A binder for this site on a thioredoxin domain-containing protein from Enterococcaceae has to cover exposed aliphatic and aromatic side chains while accommodating the serine, glutamine and arginine around them. Nonpolar surface is favorable to bury, but polar groups that lose their water generally need new partners.

Target sequence: MRGNVMFEKVYDINQLNEKVSQEGLTMVYFGQPNCSVCHGLKPQVEKKLAEFSEDVTFLEVNTFDIPEVSGEYQVMTVPVILLFLDGREYLRKARFVPIEELYKDVKKIVDGVNSMS

Starting minibinder, 65 residues: PSPVFRRLARIVRRINRELARGNYDRARELLEEAAIIINGEATREEADYFFDISDLIEAYIEANQ

A model of the two together, with the target as the first chain:
């Protein structure tokens, strides 16, 4: 439980929209089965962001399952990582995702949210 | 060239050998290894260069498998 990231798979645009709009922090990883870069990135994110497993809800979308994400979320290629706070997009990384930069950006946002309580 | 660039170039050469043998699953495994190195250690310029190569390799595999 402690420090484990588990991506919840989402298969439908309405379900994705609902989950993204929830209160709190939600990260969505967009990938495809035939994307080797995606497959390299996902375990790096899981490992690097493990400390945020209780601060952030992690979702995974196969863009073949939800082709509407190109119009709805401006996801034109993969991989893409989006971070939302209360349904508003605060972070977007596409194709090249430097892991240390991702960590620092997420930590800043998580720390900011937590400081309000 | 940087040490990261040299590592990635060696991986690409291995990928090309696997492609020539029709070992597409192995080639994709090597692409995954390269992506991990890129996201951990590469500059923006190195990443752009090698991800463009990765796109070409993926297109080749798609057309030939």
């Amino acid at each position: 439980m402690r420090g484990n990231v588990m991506f919840e798979k989402v298969y439908d645009i309405n379900q994705l929209n609902e989950k993204v709009s929830q209160e709190g922090l939600t990260m969505v990883y967009f990938g495809q089965p035939n994307c080797s870069v995606c497959h390299g990135l996902k375990p790096q994110v899981e490992k690097k962001l493990a400390e945020f497993s209780e601060d952030v809800t992690f979702l995974e979308v196969n863009t073949f399952d939800i082709p509407e994400v190109s119009g709805e979320y401006q996801v034109m290629t993969v991989p893409v990582i989006l971070l939302f706070l209360d349904g508003r997009e605060y972070l977007r990384k596409a194709r090249f995702v430097p892991i240390e930069e991702l960590y620092k950006d997420v930590k800043k946002i998580v720390d900011g949210v937590n400081s309000m309580s | 060239p940087s040490p990261v660039f040299r590592r990635l170039a060696r991986i690409v050469r291995r990928i090309n050998r696997e492609l020539a043998r029709g070992n597409y699953d192995r080639a994709r495994e090597l692409l995954e290894e390269a992506a991990i190195i890129i996201n951990g250690e590469a500059t923006r310029e190195e990443a752009d260069y090698f991800f463009d190569i990765s796109d070409l390799i993926e297109a080749y595999i798609e057309a030939n498998q």

All structures and outcomes here were computed rather than measured, with each effect judged by comparing predicted interfaces. The binder met the target through helices 2 and 3, and each variant was compared with its parent, the best design at that point.

The first variant combined R28D and A47E. In helix 2, Arg28 had grazed target Asn34 and Ser36, while Ala47 in helix 3 had rested against target Phe96. The pair was predicted to diminish binding sharply, and no reliable binding mode emerged. A carboxylate beside an aromatic ring could be costly, but so could the charge reversal at 28.

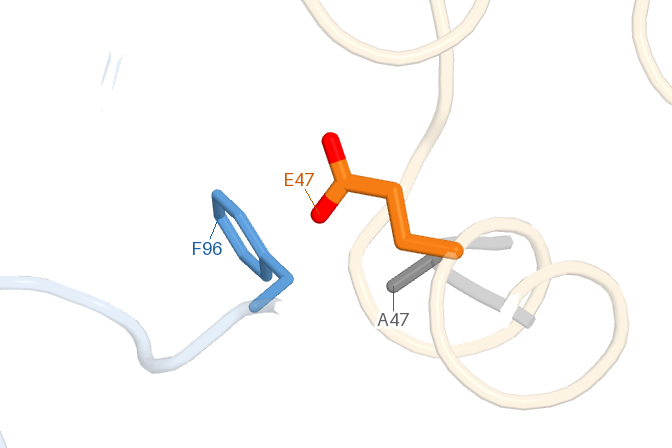
A47E beside target Phe96, with the old side chain in gray, the new one in orange and the target in blue. These views use one predicted model apiece and draw its polar contacts as dashes; the text counts only contacts that most of the models share.

E32N and D52L replaced a helix 2 glutamate lying against target Ser36 and His39 and a helix 3 aspartate salt-bridged to target Arg95. Predicted binding diminished. Asn32 kept the His39 contact and hydrogen-bonded to the backbone of target Gly40, but Leu52 found no stable partner. The new bond may not have repaid the lost charge pairing.

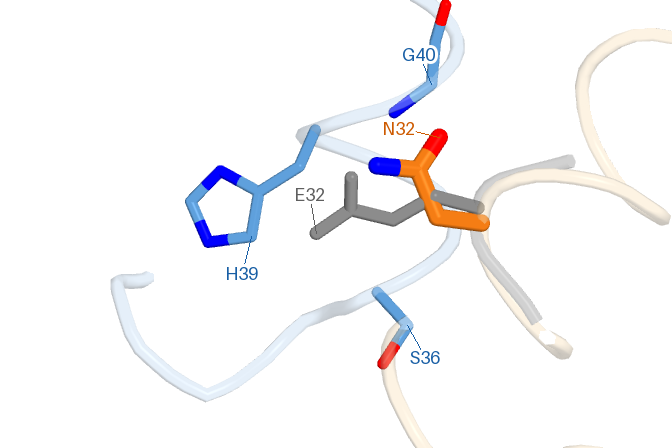
E32N with target Ser36, His39 and Gly40.

In helix 3, F51L and E58D changed a phenylalanine that touched target Val37, Arg95 and Phe96 and a glutamate hydrogen-bonded to target Ser36. This variant was predicted to boost binding and became the parent. Leu51 reached the same residues, Asp58 kept the side-chain and backbone bonds while nestling against Ser36, and binder Arg28 gained a bond to that serine. The smaller side chains may have let the helix seat better, though this comparison could not divide the credit.

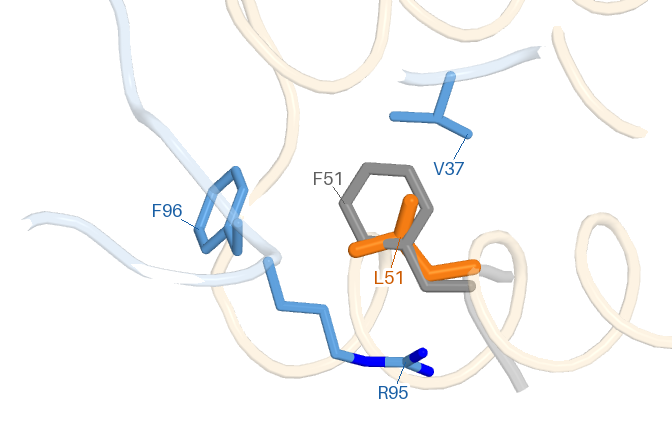
F51L among target Val37, Arg95 and Phe96.

D58T then replaced the aspartate bonded to target Ser36. Predicted binding was essentially unchanged, and Asp58 stayed. Thr58 only brushed target Asn34, binder Arg28 lost its bond to Ser36, and binder Leu51 gained a backbone hydrogen bond to target Arg95. Either the serine bonds were worth little, or the new bond offset them.

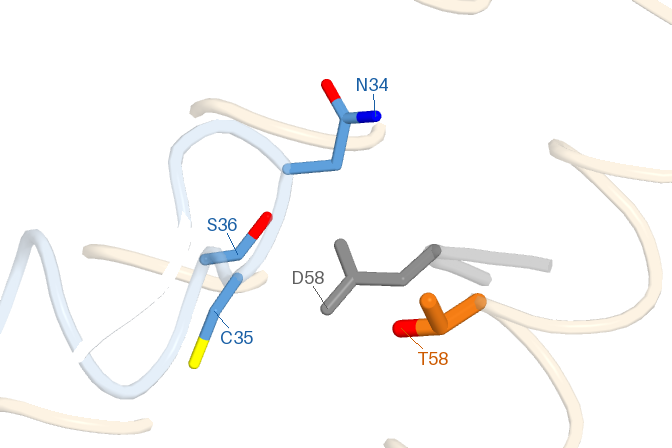
D58T near target Asn34, Cys35 and Ser36.

G40Q added a side chain in helix 2, where the binder's glycine had skimmed target Gln44 and Ile99. The mutation was predicted to boost binding and was carried forward. Gln40 also made only glancing contact. Binder Leu51 gained a backbone bond to target Arg95, but binder Ile36 and Asn39 lost their bonds to target Gln44, and Ile36 left target Gly40. These contacts did not explain the gain; perhaps replacing a flexible glycine steadied the helix.

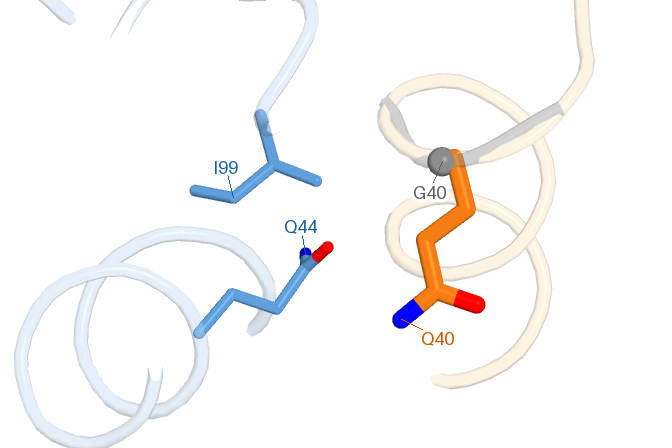
G40Q facing target Gln44 and Ile99.

I36V and L51F altered the isoleucine against target Gln44 and the leucine against target Val37, Arg95 and Phe96. Together they were predicted to diminish binding greatly. Both new residues kept those neighbors, but target Arg95 lost its bond to the backbone at 51 and its salt bridge to binder Asp52. The larger ring may have disturbed the arginine, with valine's share unresolved.

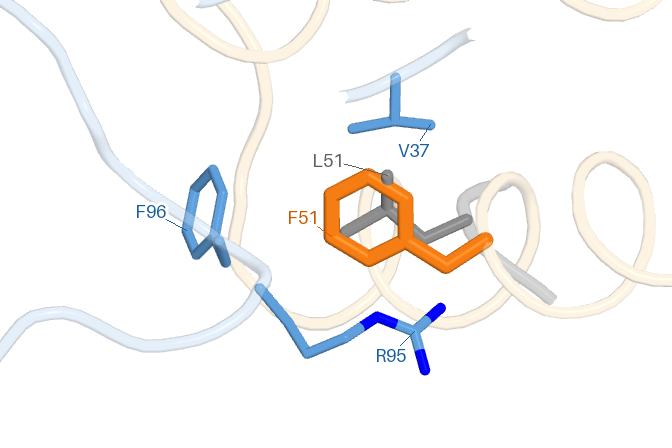
L51F, made alongside I36V, with target Val37, Arg95 and Phe96.

L31R and E32R placed arginines where Leu31 had touched target Ser36 and Glu32 had touched target His39. Computed binding fell steeply, and the binder could not be placed with confidence. Adjacent long, positive side chains may have been hard to accommodate there, but no contacts were available to check that.

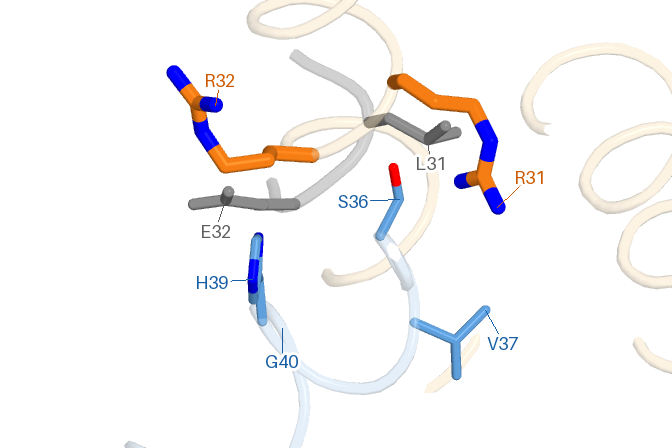
L31R and E32R with target Ser36, Val37, His39 and Gly40.

L51F was next made alone, replacing the leucine that met target Val37, Arg95 and Phe96. It was predicted to diminish binding. Phe51 touched the same residues and binder Ile36 regained target Gly40, but Arg95 again lost the backbone bond and the bridge to binder Asp52. This isolated a preference for leucine, probably one of shape. The larger loss with I36V included suggested that valine had carried a cost in that setting.

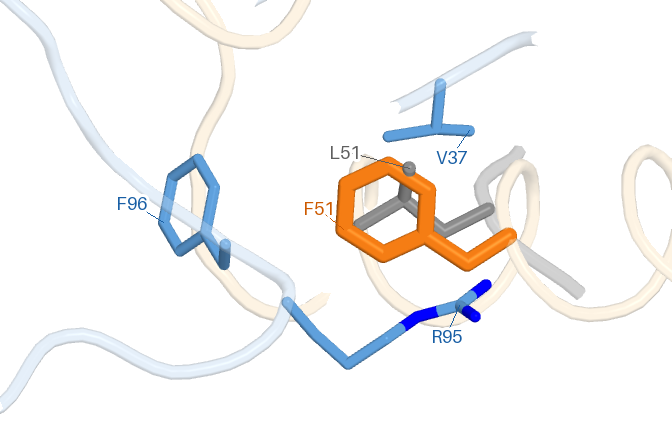
L51F with target Val37, Arg95 and Phe96.

I36G and S54V removed the side chain lying on target Gln44 and enlarged a helix 3 serine that scarcely reached target Val37. The result was diminished binding in the prediction. Val54 did settle against Val37, and both the Gly36 backbone and binder Asn39 bonded to Gln44, while binder Arg28 lost its bond to target Ser36. Glycine's poor helix propensity could have outweighed the added contacts, although neither mutation was tested alone.

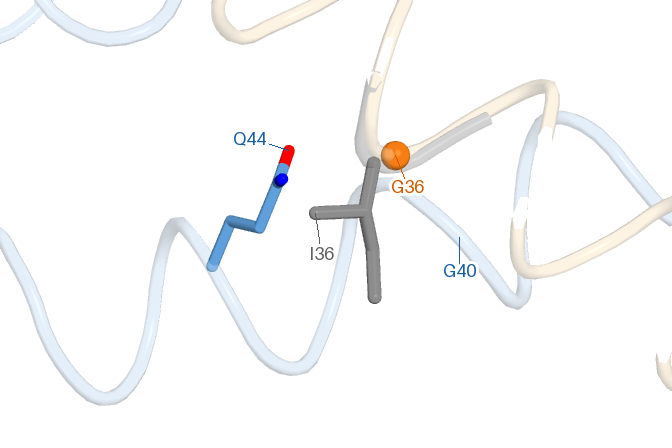
I36G beside target Gly40 and Gln44.

A47K and D55Y changed the alanine against target Phe96 and a helix 3 aspartate paired with target Arg95. Binding was predicted to diminish severely, with no dependable arrangement of the complex. Tyrosine could not supply the aspartate's charge, and lysine may have crowded the phenylalanine, so either could have been responsible.

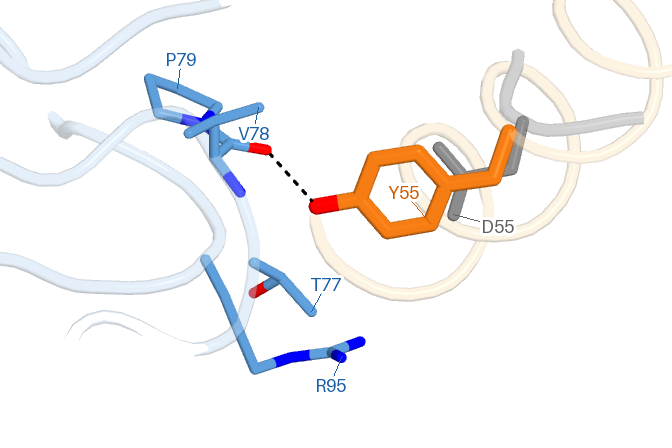
D55Y with target Thr77, Val78, Pro79 and Arg95.

A35V enlarged the helix 2 alanine that sat against target Val37. Modelled binding diminished. Val35 touched target Gly40 as well as Val37, binder Ile36 regained Gly40, and the bonds from binder Ile36 and Asn39 to target Gln44 returned. The contacts alone gave no reason for a loss, but a beta-branched residue may fit poorly where helices approach closely.

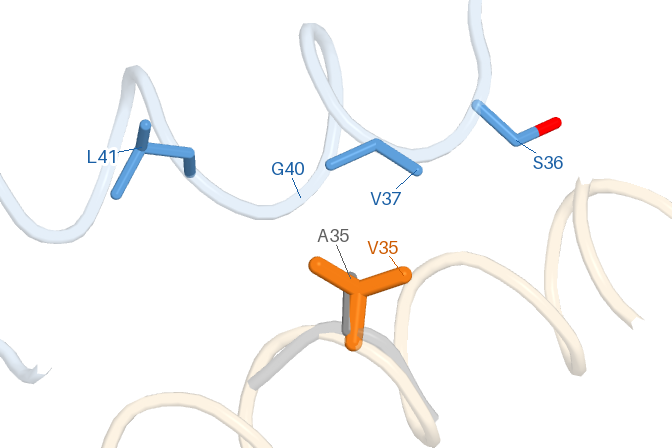
A35V among target Ser36, Val37, Gly40 and Leu41.

I36V was then paired with N39F. Ile36 had leaned on target Gln44, while Asn39, also in helix 2, had touched target Gln44 and Val97 and shared a backbone hydrogen bond with target Ile99. The combination was predicted to boost binding, and both mutations entered the parent. Val36 stayed on Gln44, and Phe39 kept the backbone bond while contacting target Val37, Leu41, Phe96 and Val97. Binder Ala35 also reached target Gly40, and binder Gln40 bonded to Gln44. Filling a nonpolar patch with a ring was a plausible explanation, though N39F was never isolated.

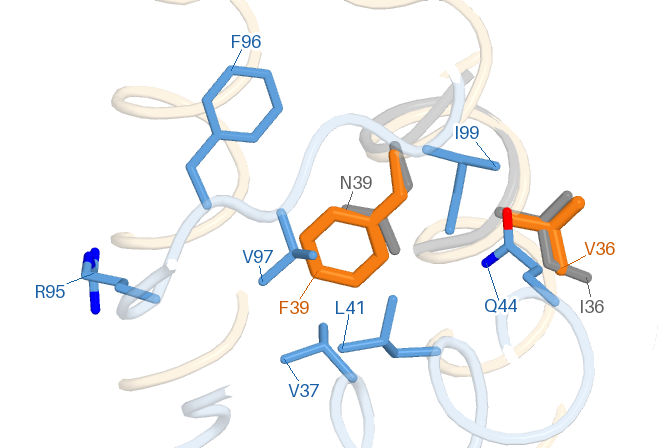
N39F and I36V with target Val37, Leu41, Gln44, Arg95, Phe96, Val97 and Ile99.

On this parent, L51F again replaced the leucine against target Val37, Arg95 and Phe96. It was predicted to diminish binding strongly. The ring kept those contacts, but binder Asp52 lost its bridge to Arg95 and binder Ala35 came away from target Gly40. An interface already holding Phe39 may have had less room for extra bulk.

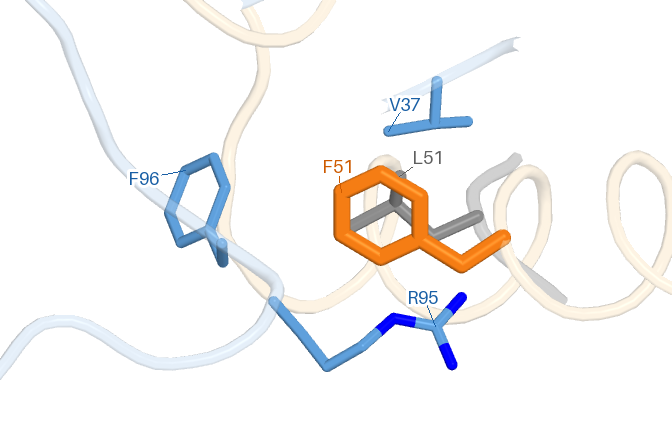
L51F set against target Val37, Arg95 and Phe96.

Q40G and L51F together removed the glutamine bonded to target Gln44 and the leucine beside target Val37, Arg95 and Phe96. A large drop in predicted binding followed. The glycine hardly reached Gln44, and Phe51 kept leucine's neighbors while the Asp52 bridge to target Arg95 disappeared. Because L51F alone had already cost so much, glycine's contribution was unclear.

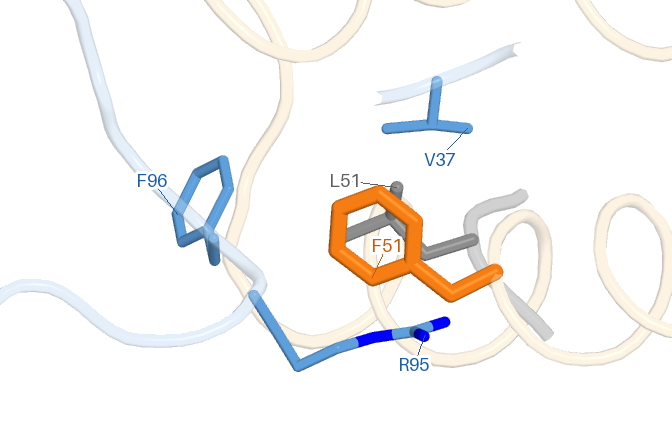
L51F, made alongside Q40G, near target Val37, Arg95 and Phe96.

A35V was repeated, now that the alanine touched both target Val37 and Gly40. This time it was predicted to diminish binding greatly. Val35 reached nothing new, and binder Gln40 lost its bond to target Gln44. Alanine probably filled the space already, so added methyl groups may have pushed the helices apart.

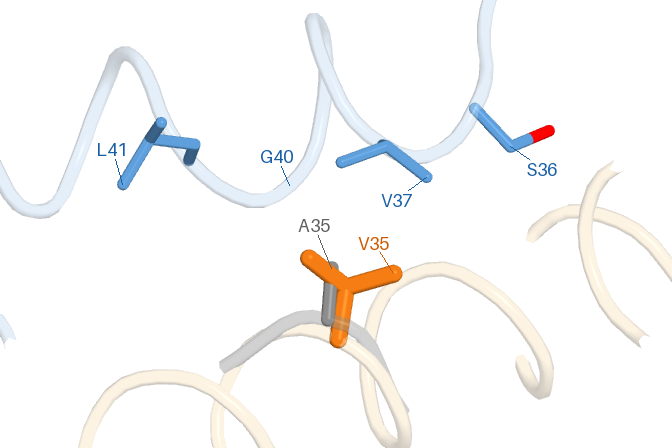
A35V facing target Ser36, Val37, Gly40 and Leu41.

Combining A35V with L51F changed both residues flanking target Val37, the alanine also touching target Gly40 and the leucine target Arg95 and Phe96. Expected binding diminished sharply. The replacements retained those contacts, but binder Ile38 left Phe96 and binder Asp52 lost its bridge to Arg95. The added bulk seemed to be paid for at nearby positions.

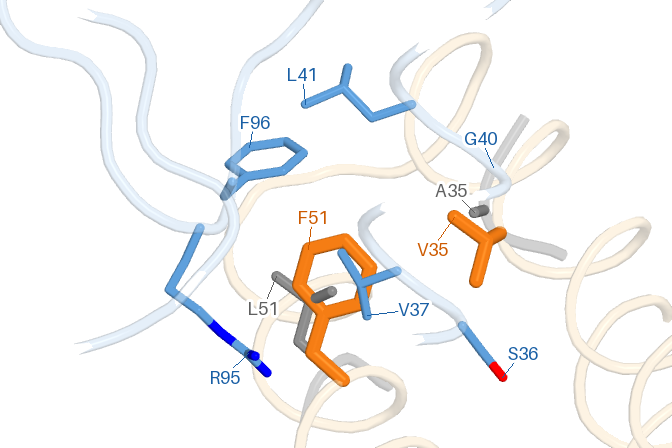
A35V and L51F with target Ser36, Val37, Gly40, Leu41, Arg95 and Phe96.

V36S and D58Q replaced the valine on target Gln44 and the aspartate bonded to target Ser36. The variant was predicted to diminish binding by a wide margin. The binder's new serine hydrogen-bonded to Gln44, and Gln58 bonded to target Ser36 and the backbone of target Asn34. However, binder Arg28 lost its bond to target Ser36, and binder Ala35 left target Gly40. Since position 58 had tolerated threonine on an earlier parent, lost nonpolar contact at 36 was a reasonable suspect, but glutamine's length could also have mattered.

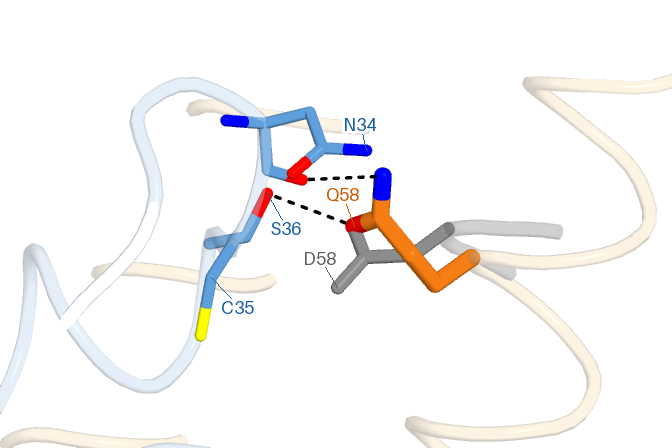
D58Q near target Asn34, Cys35 and Ser36.

The best design carried I36V, N39F, G40Q, F51L and E58D. It had a confidently modelled interface and was predicted to bind far better than the start.

Final sequence: PSPVFRRLARIVRRINRELARGNYDRARELLEEAAVIIFQEATREEADYFLDISDLIDAYIEANQ

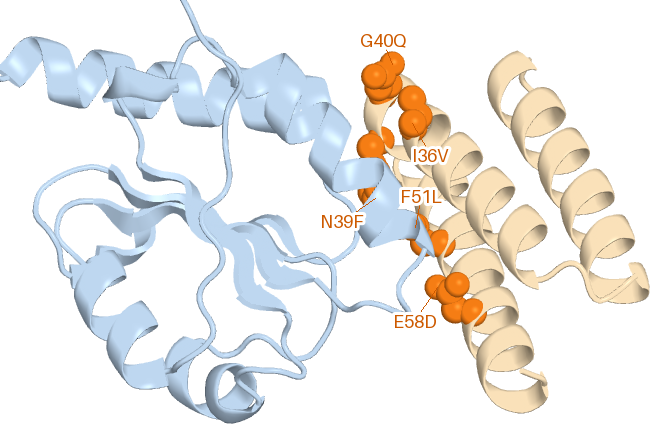
The final complex, with the target in pale blue, the binder in pale orange and side chains changed from the start as orange spheres.

Overall, the predictions favored a closely fitted nonpolar center over target Val37, Leu41, Phe96 and Val97. On the binder, that meant an aromatic Phe39 (introduced with Val36), a small Ala35 and an aliphatic Leu51, with Ile38, Arg44 and Ala47 around target Phe96. Position 39 also held a backbone bond to target Ile99. Toward target Gln44, the favored design presented a nonpolar side chain at 36 and glutamine rather than glycine at 40. Binder Asp52 and Asp55 supplied negative charge to target Arg95, while binder Arg28 and Asp58 bonded to target Ser36, although threonine served about as well at 58.

The clearest things to avoid, by these predictions, were valine at 35 and phenylalanine at 51, each unfavorable alone on different parents. Charge at 47, arginines at 31 and 32, aspartate at 28, glycine or serine at 36, and removal of either aspartate facing target Arg95 were also disfavored, but only in paired mutations. Added contacts did not reliably boost predicted binding, so each new side chain was best judged together with what its neighbors gained or lost.